Q: The target is YeiE, a LysR family transcriptional regulator from Enterobacteriaceae.

Target sequence: MHITLRQLEVFAEVHKSGSTTQASQMLALSQSAVSAALTDLEGQLGVQLFDRVGKRLVVNEHGRLLYPRALALLERALEIEQLFRGDNGGDPSLRQQHHRQLYYAGDYCPLSS

Starting minibinder: PPLSEDEELEAARSRFRVDIAAYKFQRAKRAGSGMPEVIEEAKRRLDPDEMKAFLAQVERIQQ

Backbone model:
Amino acid sequence: MHITLRQLEVFAEVHKSGSTTQASQMLALSQSAVSAALTDLEGQLGVQLFDRVGKRLVVNEHGRLLYPRALALLERALEIEQLFRGDNGGDPSLRQQHHRQLYYAGDYCPLSS
Amino acid sequence: PPLSEDEELEAARSRFRVDIAAYKFQRAKRAGSGMPEVIEEAKRRLDPDEMKAFLAQVERIQQ
Repeated sequence: MHITLRQLEVFAEVHKSGSTTQASQMLALSQSAVSAALTDLEGQLGVQLFDRVGKRLVVNEHGRLLYPRALALLERALEIEQLFRGDNGGDPSLRQQHHRQLYYAGDYCPLSS
Repeated sequence: PPLSEDEELEAARSRFRVDIAAYKFQRAKRAGSGMPEVIEEAKRRLDPDEMKAFLAQVERIQQ
């Protein structure tokens, strides 16, 4: 398997923005890195994922099939990063605790104080 | 002052978390079910700023 999470991130952002330039800005990558990632991804899959319509990149039929699967993989990768990063030590609910504090503090009065 | 590379990377990951939640909500809306479950999952996964951004997208999707 040669598909990378970086390639999927680039694909998802170009789909959202329609522009490799905007995707490079949002991902903090060079435009050449964005273009290479798309070319490599398309080469590995053996299909094109976008059509060029004027100055814009528009996801085609293959790109529409890929998108929900790309988001699912990215979601799982982000979950893995959350589990093992930070100082919470293996408490997988720590992000939920932060959301609970803000969610219950509508007037920004913390319940734990 | 410009963001560091680490801060830009975390900003991109934060945007992806919001975009994933918004896509799930939009898909649930098209399916006609599951929207409350998407919102409850987002409450568990998103931090406060992300949740605010997500809810703004939800309002737009429902218009």

A: All structures and effects here are computational predictions, which real binding may not follow.

Q: Can I order the binder mutation P48Y without worrying about losing binding?

A: Yes, binding is predicted to hold steady. Neither proline nor tyrosine at this spot in helix 3 keeps a stable contact with the target. The pose shifts, but the starting design remains the current lead.

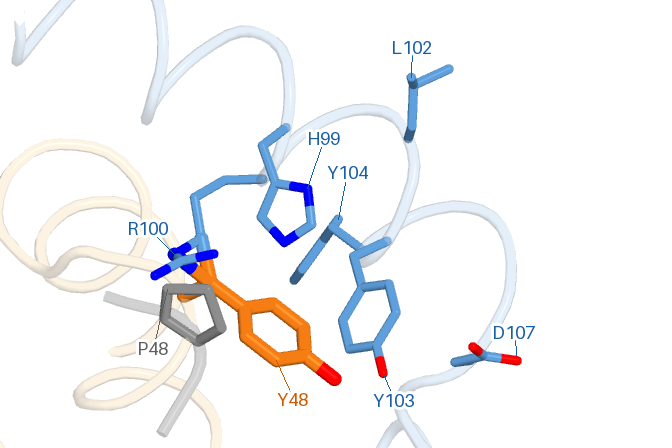
P48Y near target His99, Arg100 and Tyr103, with the old side chain gray, the new one orange and target residues blue. The close-ups each come from a single predicted structure, whose polar contacts are dashed; only those that persist from model to model count as bonds in the text.

Q: Should I expect L46N to leave binding intact, or change it?

A: Expect a change for the worse. The binder's Leu46, in a loop, only grazes target Arg95, yet asparagine leaves no reliable pose. The leucine may support the binder's own fold.

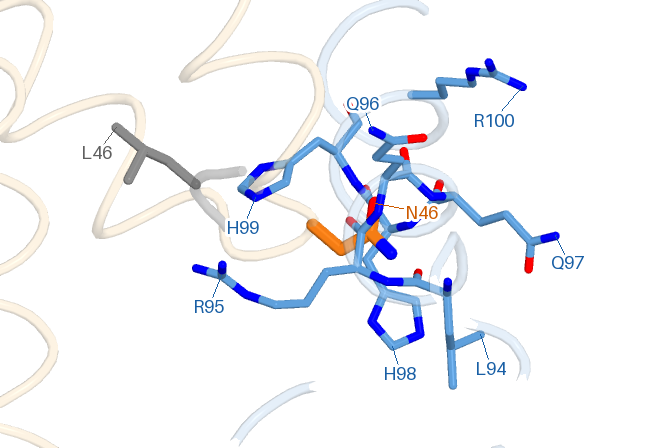
L46N overlaid on the earlier pose, near target Leu94, Arg95 and Gln96.

Q: Judge A12R with D19Q: does binding drop?

A: No, it is predicted to climb. In helix 1, Ala12 only brushes target Met26 and Leu27, whereas Arg12 packs against Leu27, albeit near the target's positive Arg6. Gln19 gives up aspartate's salt bridge to target Lys16 but still rests against it, and hydrogen-bonds to target Tyr67 and the backbone of target Ala12. The pose shifts, and binder Glu8 loses its packing on target Ala28. Either mutation could drive the gain, and both enter the current lead.

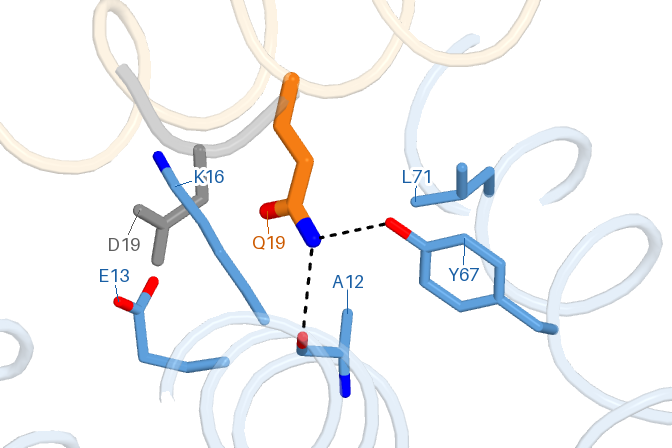
D19Q with target Ala12, Lys16 and Tyr67.

Q: Tell me whether E10L with E50R affects binding.

A: It seems to: predicted binding weakens sharply, with no dependable pose. Leucine cannot keep the salt bridge from binder Glu10 to target Arg85. Glu50 has no stable contact in the current lead, but it pairs with target Arg95 in the starting design, so an arginine there might be repelled.

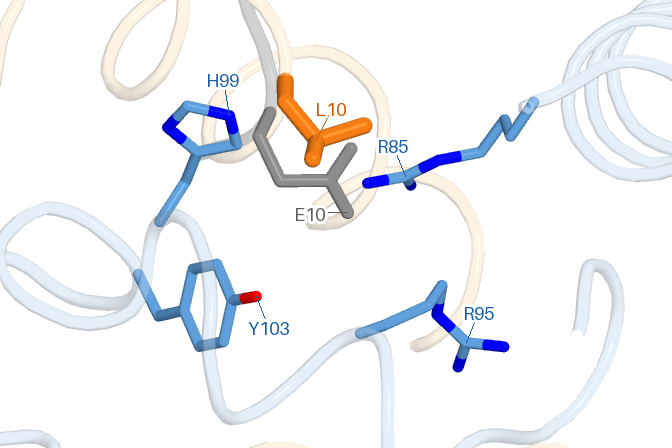
E10L overlaid on the earlier pose, near target Arg85 and Arg95.

Q: Is L3D with R17K a gain or a loss?

A: A predicted loss. Leu3, in the binder's opening loop, has no lasting contact, and Asp3 merely grazes target Arg100. In helix 1, Arg17 brushes target Leu78 and Gln82, and Lys17 only Leu78. Binder Gln19 gains packing on target Leu71 as the pose moves, but these contacts don't explain the decline.

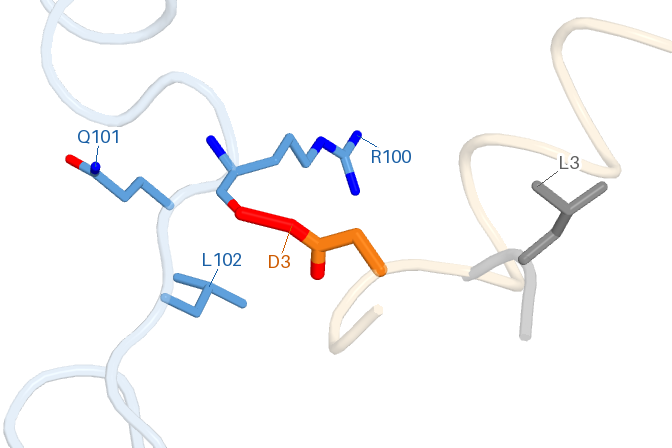
L3D near target Arg100, Gln101 and Leu102, with the old binder overlaid on the new pose.

Q: Is E10A with F16H safe to order?

A: No, binding likely drops steeply, and the model finds no convincing pose. Ala10 cannot bridge to target Arg85, while polar histidine replaces a helix 1 phenylalanine lying against target Glu9, Leu27 and Leu74. Either the lost charge or the lost hydrophobic packing could be responsible.

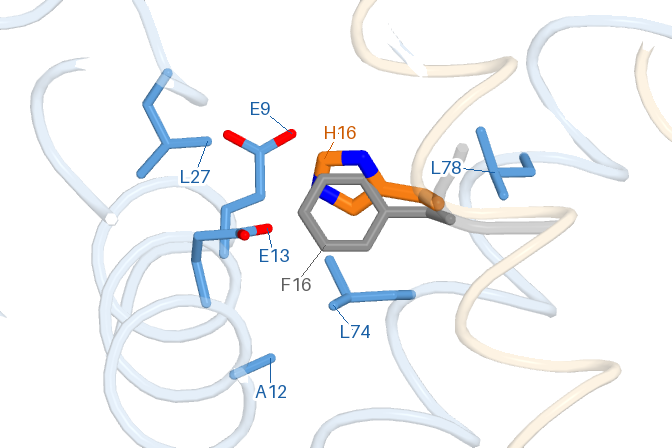
F16H with target Glu9, Leu27 and Leu74.

Q: Should I expect E8D to change binding?

A: Yes, for the worse, by prediction. Both acids at this helix 1 position just touch target Ala28, though the pose shifts. Aspartate is shorter and less comfortable in a helix, which may matter.

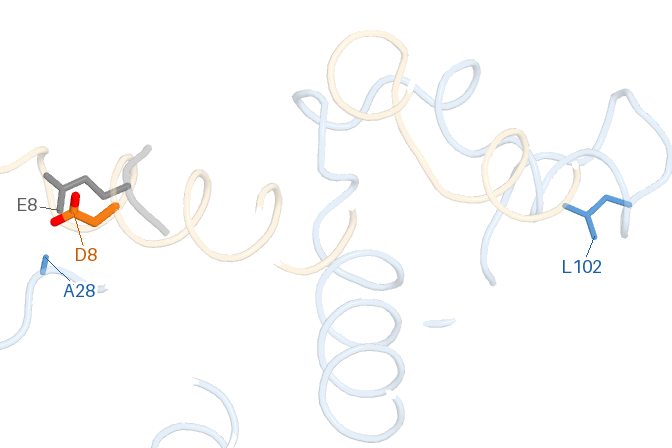
E8D near target Ala28 and Leu102.

Q: Judge R12W: does binding drop?

A: Yes, it drops in the prediction. Tryptophan keeps arginine's packing on target Leu27, adds Arg6 and Leu29, and hydrogen-bonds to the Leu27 backbone. However, the pose moves and binder Gln19 loses its bond to the target's Ala12 backbone. The bulky ring may gain local contact at the expense of the overall fit.

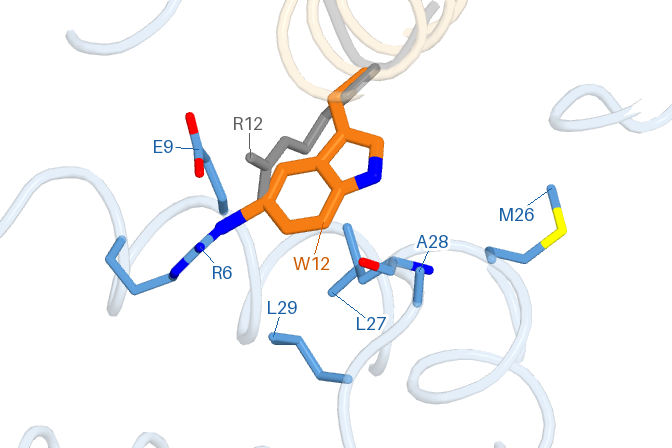
R12W with target Arg6, Leu27 and Leu29.

Q: Does E8D with L46A affect binding?

A: It seems to: modelled binding weakens greatly. Asp8 loses the light touch on target Ala28, and neither Leu46 nor Ala46 holds a contact. In the shifted pose, binder Arg12 gains a hydrogen bond to the target's Leu27 backbone, but Gln19 loses its backbone bond and binder Arg45 its salt bridge to target Glu75. E8D alone costs less, again suggesting a structural role for Leu46.

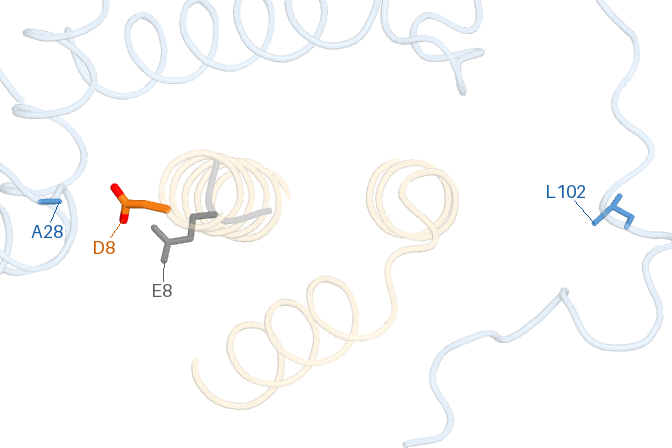
E8D near target Ala28 and Leu102.

Q: Is A11E with I20L a gain or a loss?

A: A large predicted loss, with no trustworthy pose. Both sit in helix 1, where Ala11 has no stable contact and Ile20 packs against target Leu71 and Glu75. Leucine's different branching may fit poorly, or the added charge may interfere; this step cannot separate them.

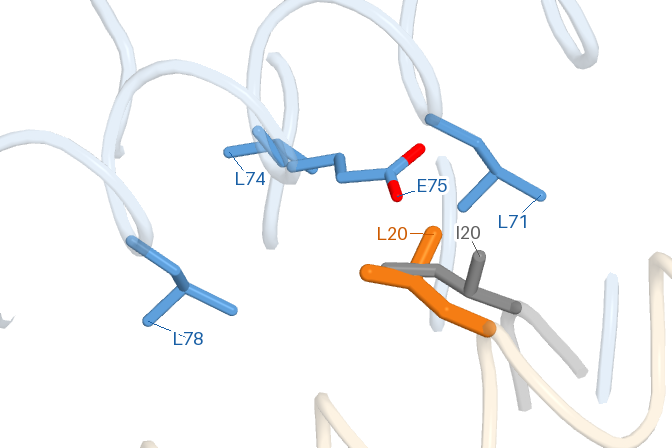
I20L with target Leu71, Leu74 and Glu75.

Q: Can I order R17M without losing binding?

A: Yes, predicted binding stays about level. Methionine packs against target Leu78, which arginine only skims. As the pose adjusts, binder Gln19 gains packing on target Leu71 but loses its bond to the target's Ala12 backbone. These changes may cancel, and the current lead keeps Arg17.

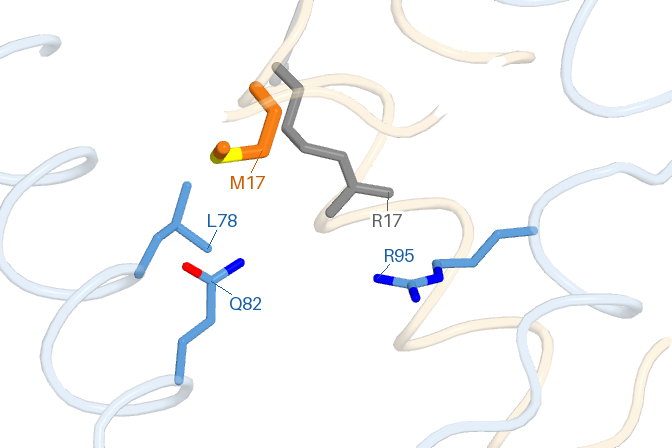
R17M with target Leu78, Gln82 and Arg95.

Q: Should I expect L3A to leave binding intact?

A: No, expect it to worsen. Neither residue holds a contact with the target. The pose shifts and binder Arg12 gains a hydrogen bond to the target's Leu27 backbone, so the contacts leave this loss unexplained.

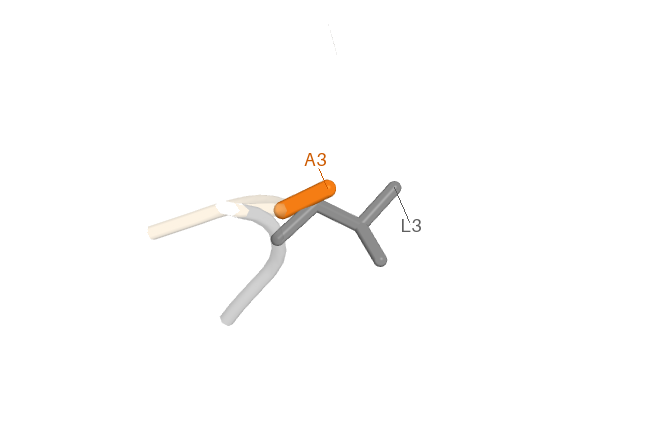
L3A, with the old binder overlaid on the new pose and no target residue close enough to draw.

Q: Judge E8L: does binding drop?

A: No, computed binding climbs. Leucine packs against target Ala28, which glutamate hardly reaches. With aspartate faring worse, this suggests the spot prefers a nonpolar, helix-friendly side chain. The pose shifts, with binder Arg12 gaining the bond to the target's Leu27 backbone and Gln19 losing its own to target Ala12. E8L joins the current lead.

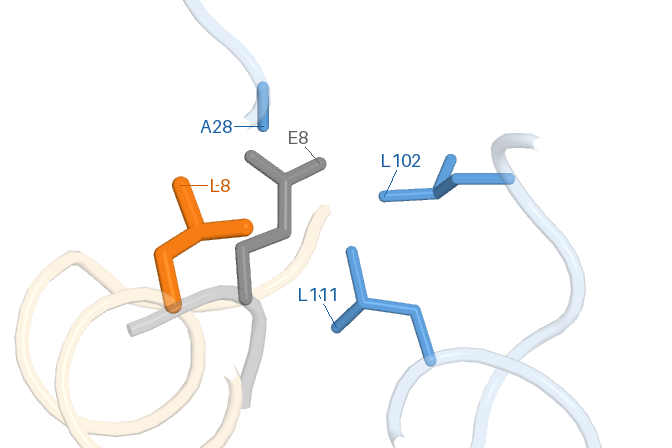
E8L with target Ala28, Leu102 and Leu111.

Q: Tell me whether L3P with R17K affects binding.

A: It seems to: predicted binding weakens. Pro3 loses leucine's faint contact with target Leu102 as the pose moves. Lys17 brushes target Leu78 and Gln82, where Arg17 sits near the like-charged target Arg95. Since L3A alone also hurts, replacing Leu3 may be enough, though lysine is untested by itself.

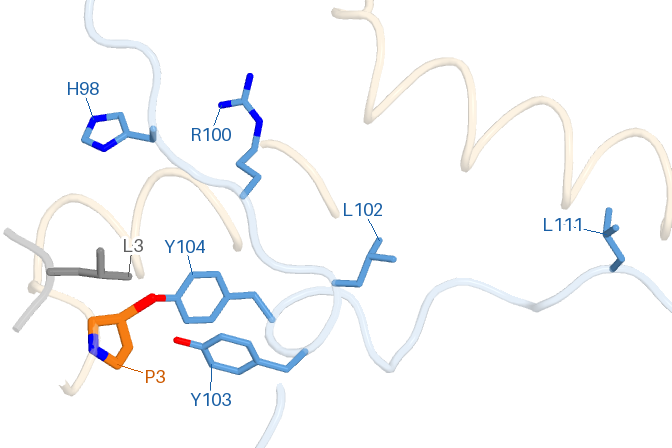
L3P near target Arg100, Leu102 and Leu111.

Q: Is S14D a gain or a loss?

A: A heavy loss, by prediction. Ser14 in helix 1 has no stable contact, whereas aspartate packs against target Gln96 and Arg100, hydrogen-bonds to Gln96 and forms a salt bridge with Arg100. There is also a backbone hydrogen bond with target Tyr104. These favorable-looking contacts don't account for the result.

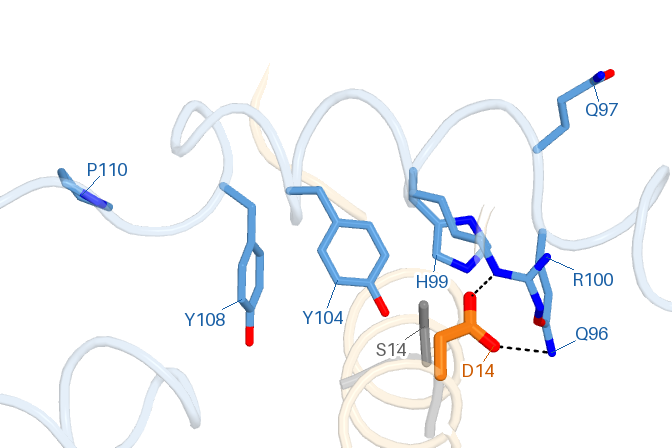
S14D with target Gln96, Arg100 and Tyr104.

Q: Can I safely order R12A with R15A?

A: No, binding likely falls a long way, and no credible pose remains. In helix 1, Arg12 packs on target Leu27 and bonds to its backbone, while Arg15 lies against target Met26 and forms salt bridges with target Glu13 and Asp107. Alanine has neither the reach nor the charge for these jobs, though each mutation's share is unknown.

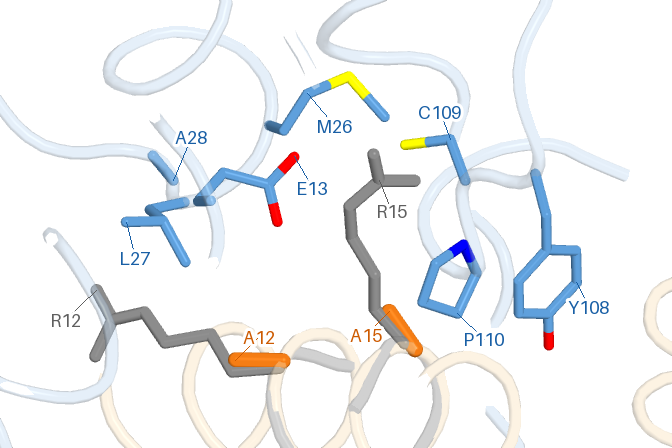
R15A and R12A overlaid on the earlier pose, near target Glu13, Met26 and Leu27.

Q: Should I expect F16M with R45K to change binding?

A: Yes, for the better, by prediction. Met16 keeps phenylalanine's contacts with target Glu9 and Leu74 and trades Leu27 for Leu78, perhaps because a flexible hydrophobic chain fits well there. In helix 2, Lys45 preserves the salt bridges to target Glu75 and Glu79, stays near target Arg76, and adds a backbone hydrogen bond with target Arg95. Binder Arg12 gains a salt bridge to target Glu9, and Gln19 recovers its bond to target Ala12. Neither mutation can be credited alone, and both join the current lead.

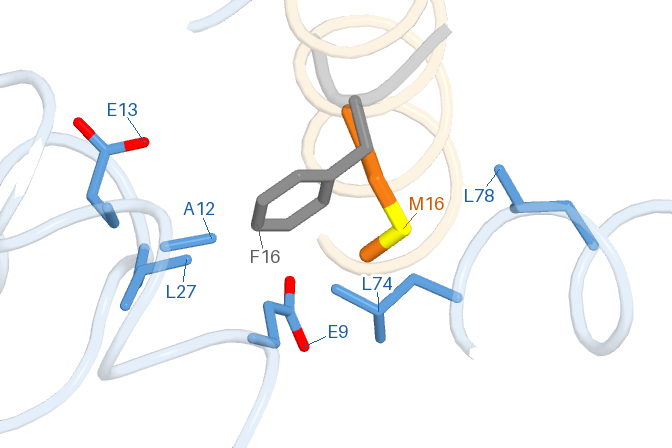
F16M with target Glu9, Leu27, Leu74 and Leu78.

Q: Judge E10A with K24E: does binding drop?

A: Yes, it is predicted to drop severely. Glu10 lightly touches target Arg85 and Arg95, while Ala10 only grazes target His99. In helix 1, Glu24 turns lysine's salt bridge with target Glu75 into a meeting of like charges. The pose shifts, easing the like-charge pairings of binder Glu41 with target Glu75 and binder Lys45 with target Arg76. The charge reversal is a plausible cause, but every variant lacking Glu10 also fares badly.

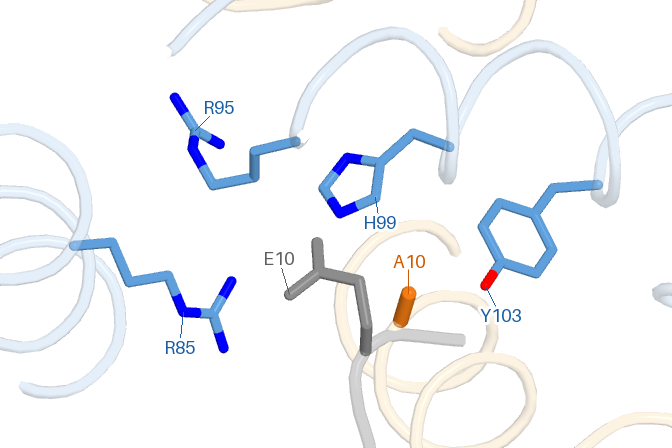
E10A near target Arg85, Arg95 and His99.

Q: Which design is best overall?

A: The current lead, carrying E8L, A12R, F16M, D19Q and R45K. It is predicted to bind far better than the start, with a confidently modelled interface.

Final sequence: PPLSEDELLEARRSRMRVQIAAYKFQRAKRAGSGMPEVIEEAKRKLDPDEMKAFLAQVERIQQ

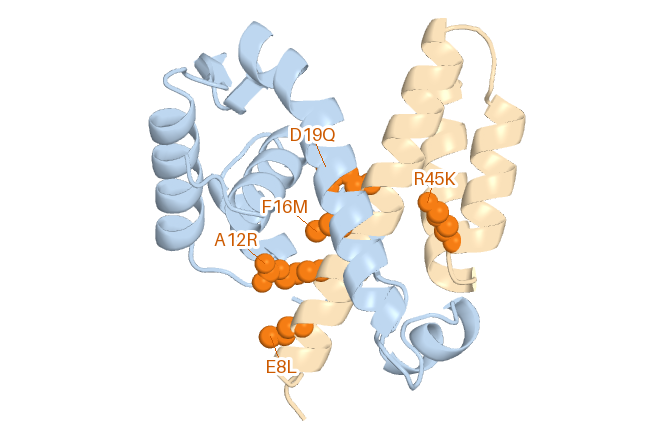
The final complex, with the target pale blue, the binder pale orange and side chains that differ from the start as orange spheres.

Q: What does this target want from a binder?

A: The predictions favor an interface carried mostly by helix 1, with hydrophobic side chains along it. Binder Leu8 meets target Ala28 and Leu111, Met16 meets Leu74 and Leu78, and Ile20 and Tyr23 cover the area around Leu71.

They also favor positive residues facing the target's acids: binder Arg12 for Glu9, Arg13 for Glu81, Arg15 for Glu13 and Asp107, Lys24 for Glu75, and Lys45 for Glu75 and Glu79. Binder Gln19 supplies a neutral amide that bonds to target Tyr67 and the Ala12 backbone, and binder Glu50 pairs with target Arg95. Several of these roles rest on the modelled structure or on paired mutations only.

On the binder, the predictions argue against aspartate at 8 or 14, tryptophan at 12, and replacing Leu3 or Leu46, despite their sparse contacts. Removing Glu10, placing histidine at 16 and making 24 acidic also look risky, though none is tested alone. Extra contacts do not ensure better predicted binding, as Trp12 and Asp14 show.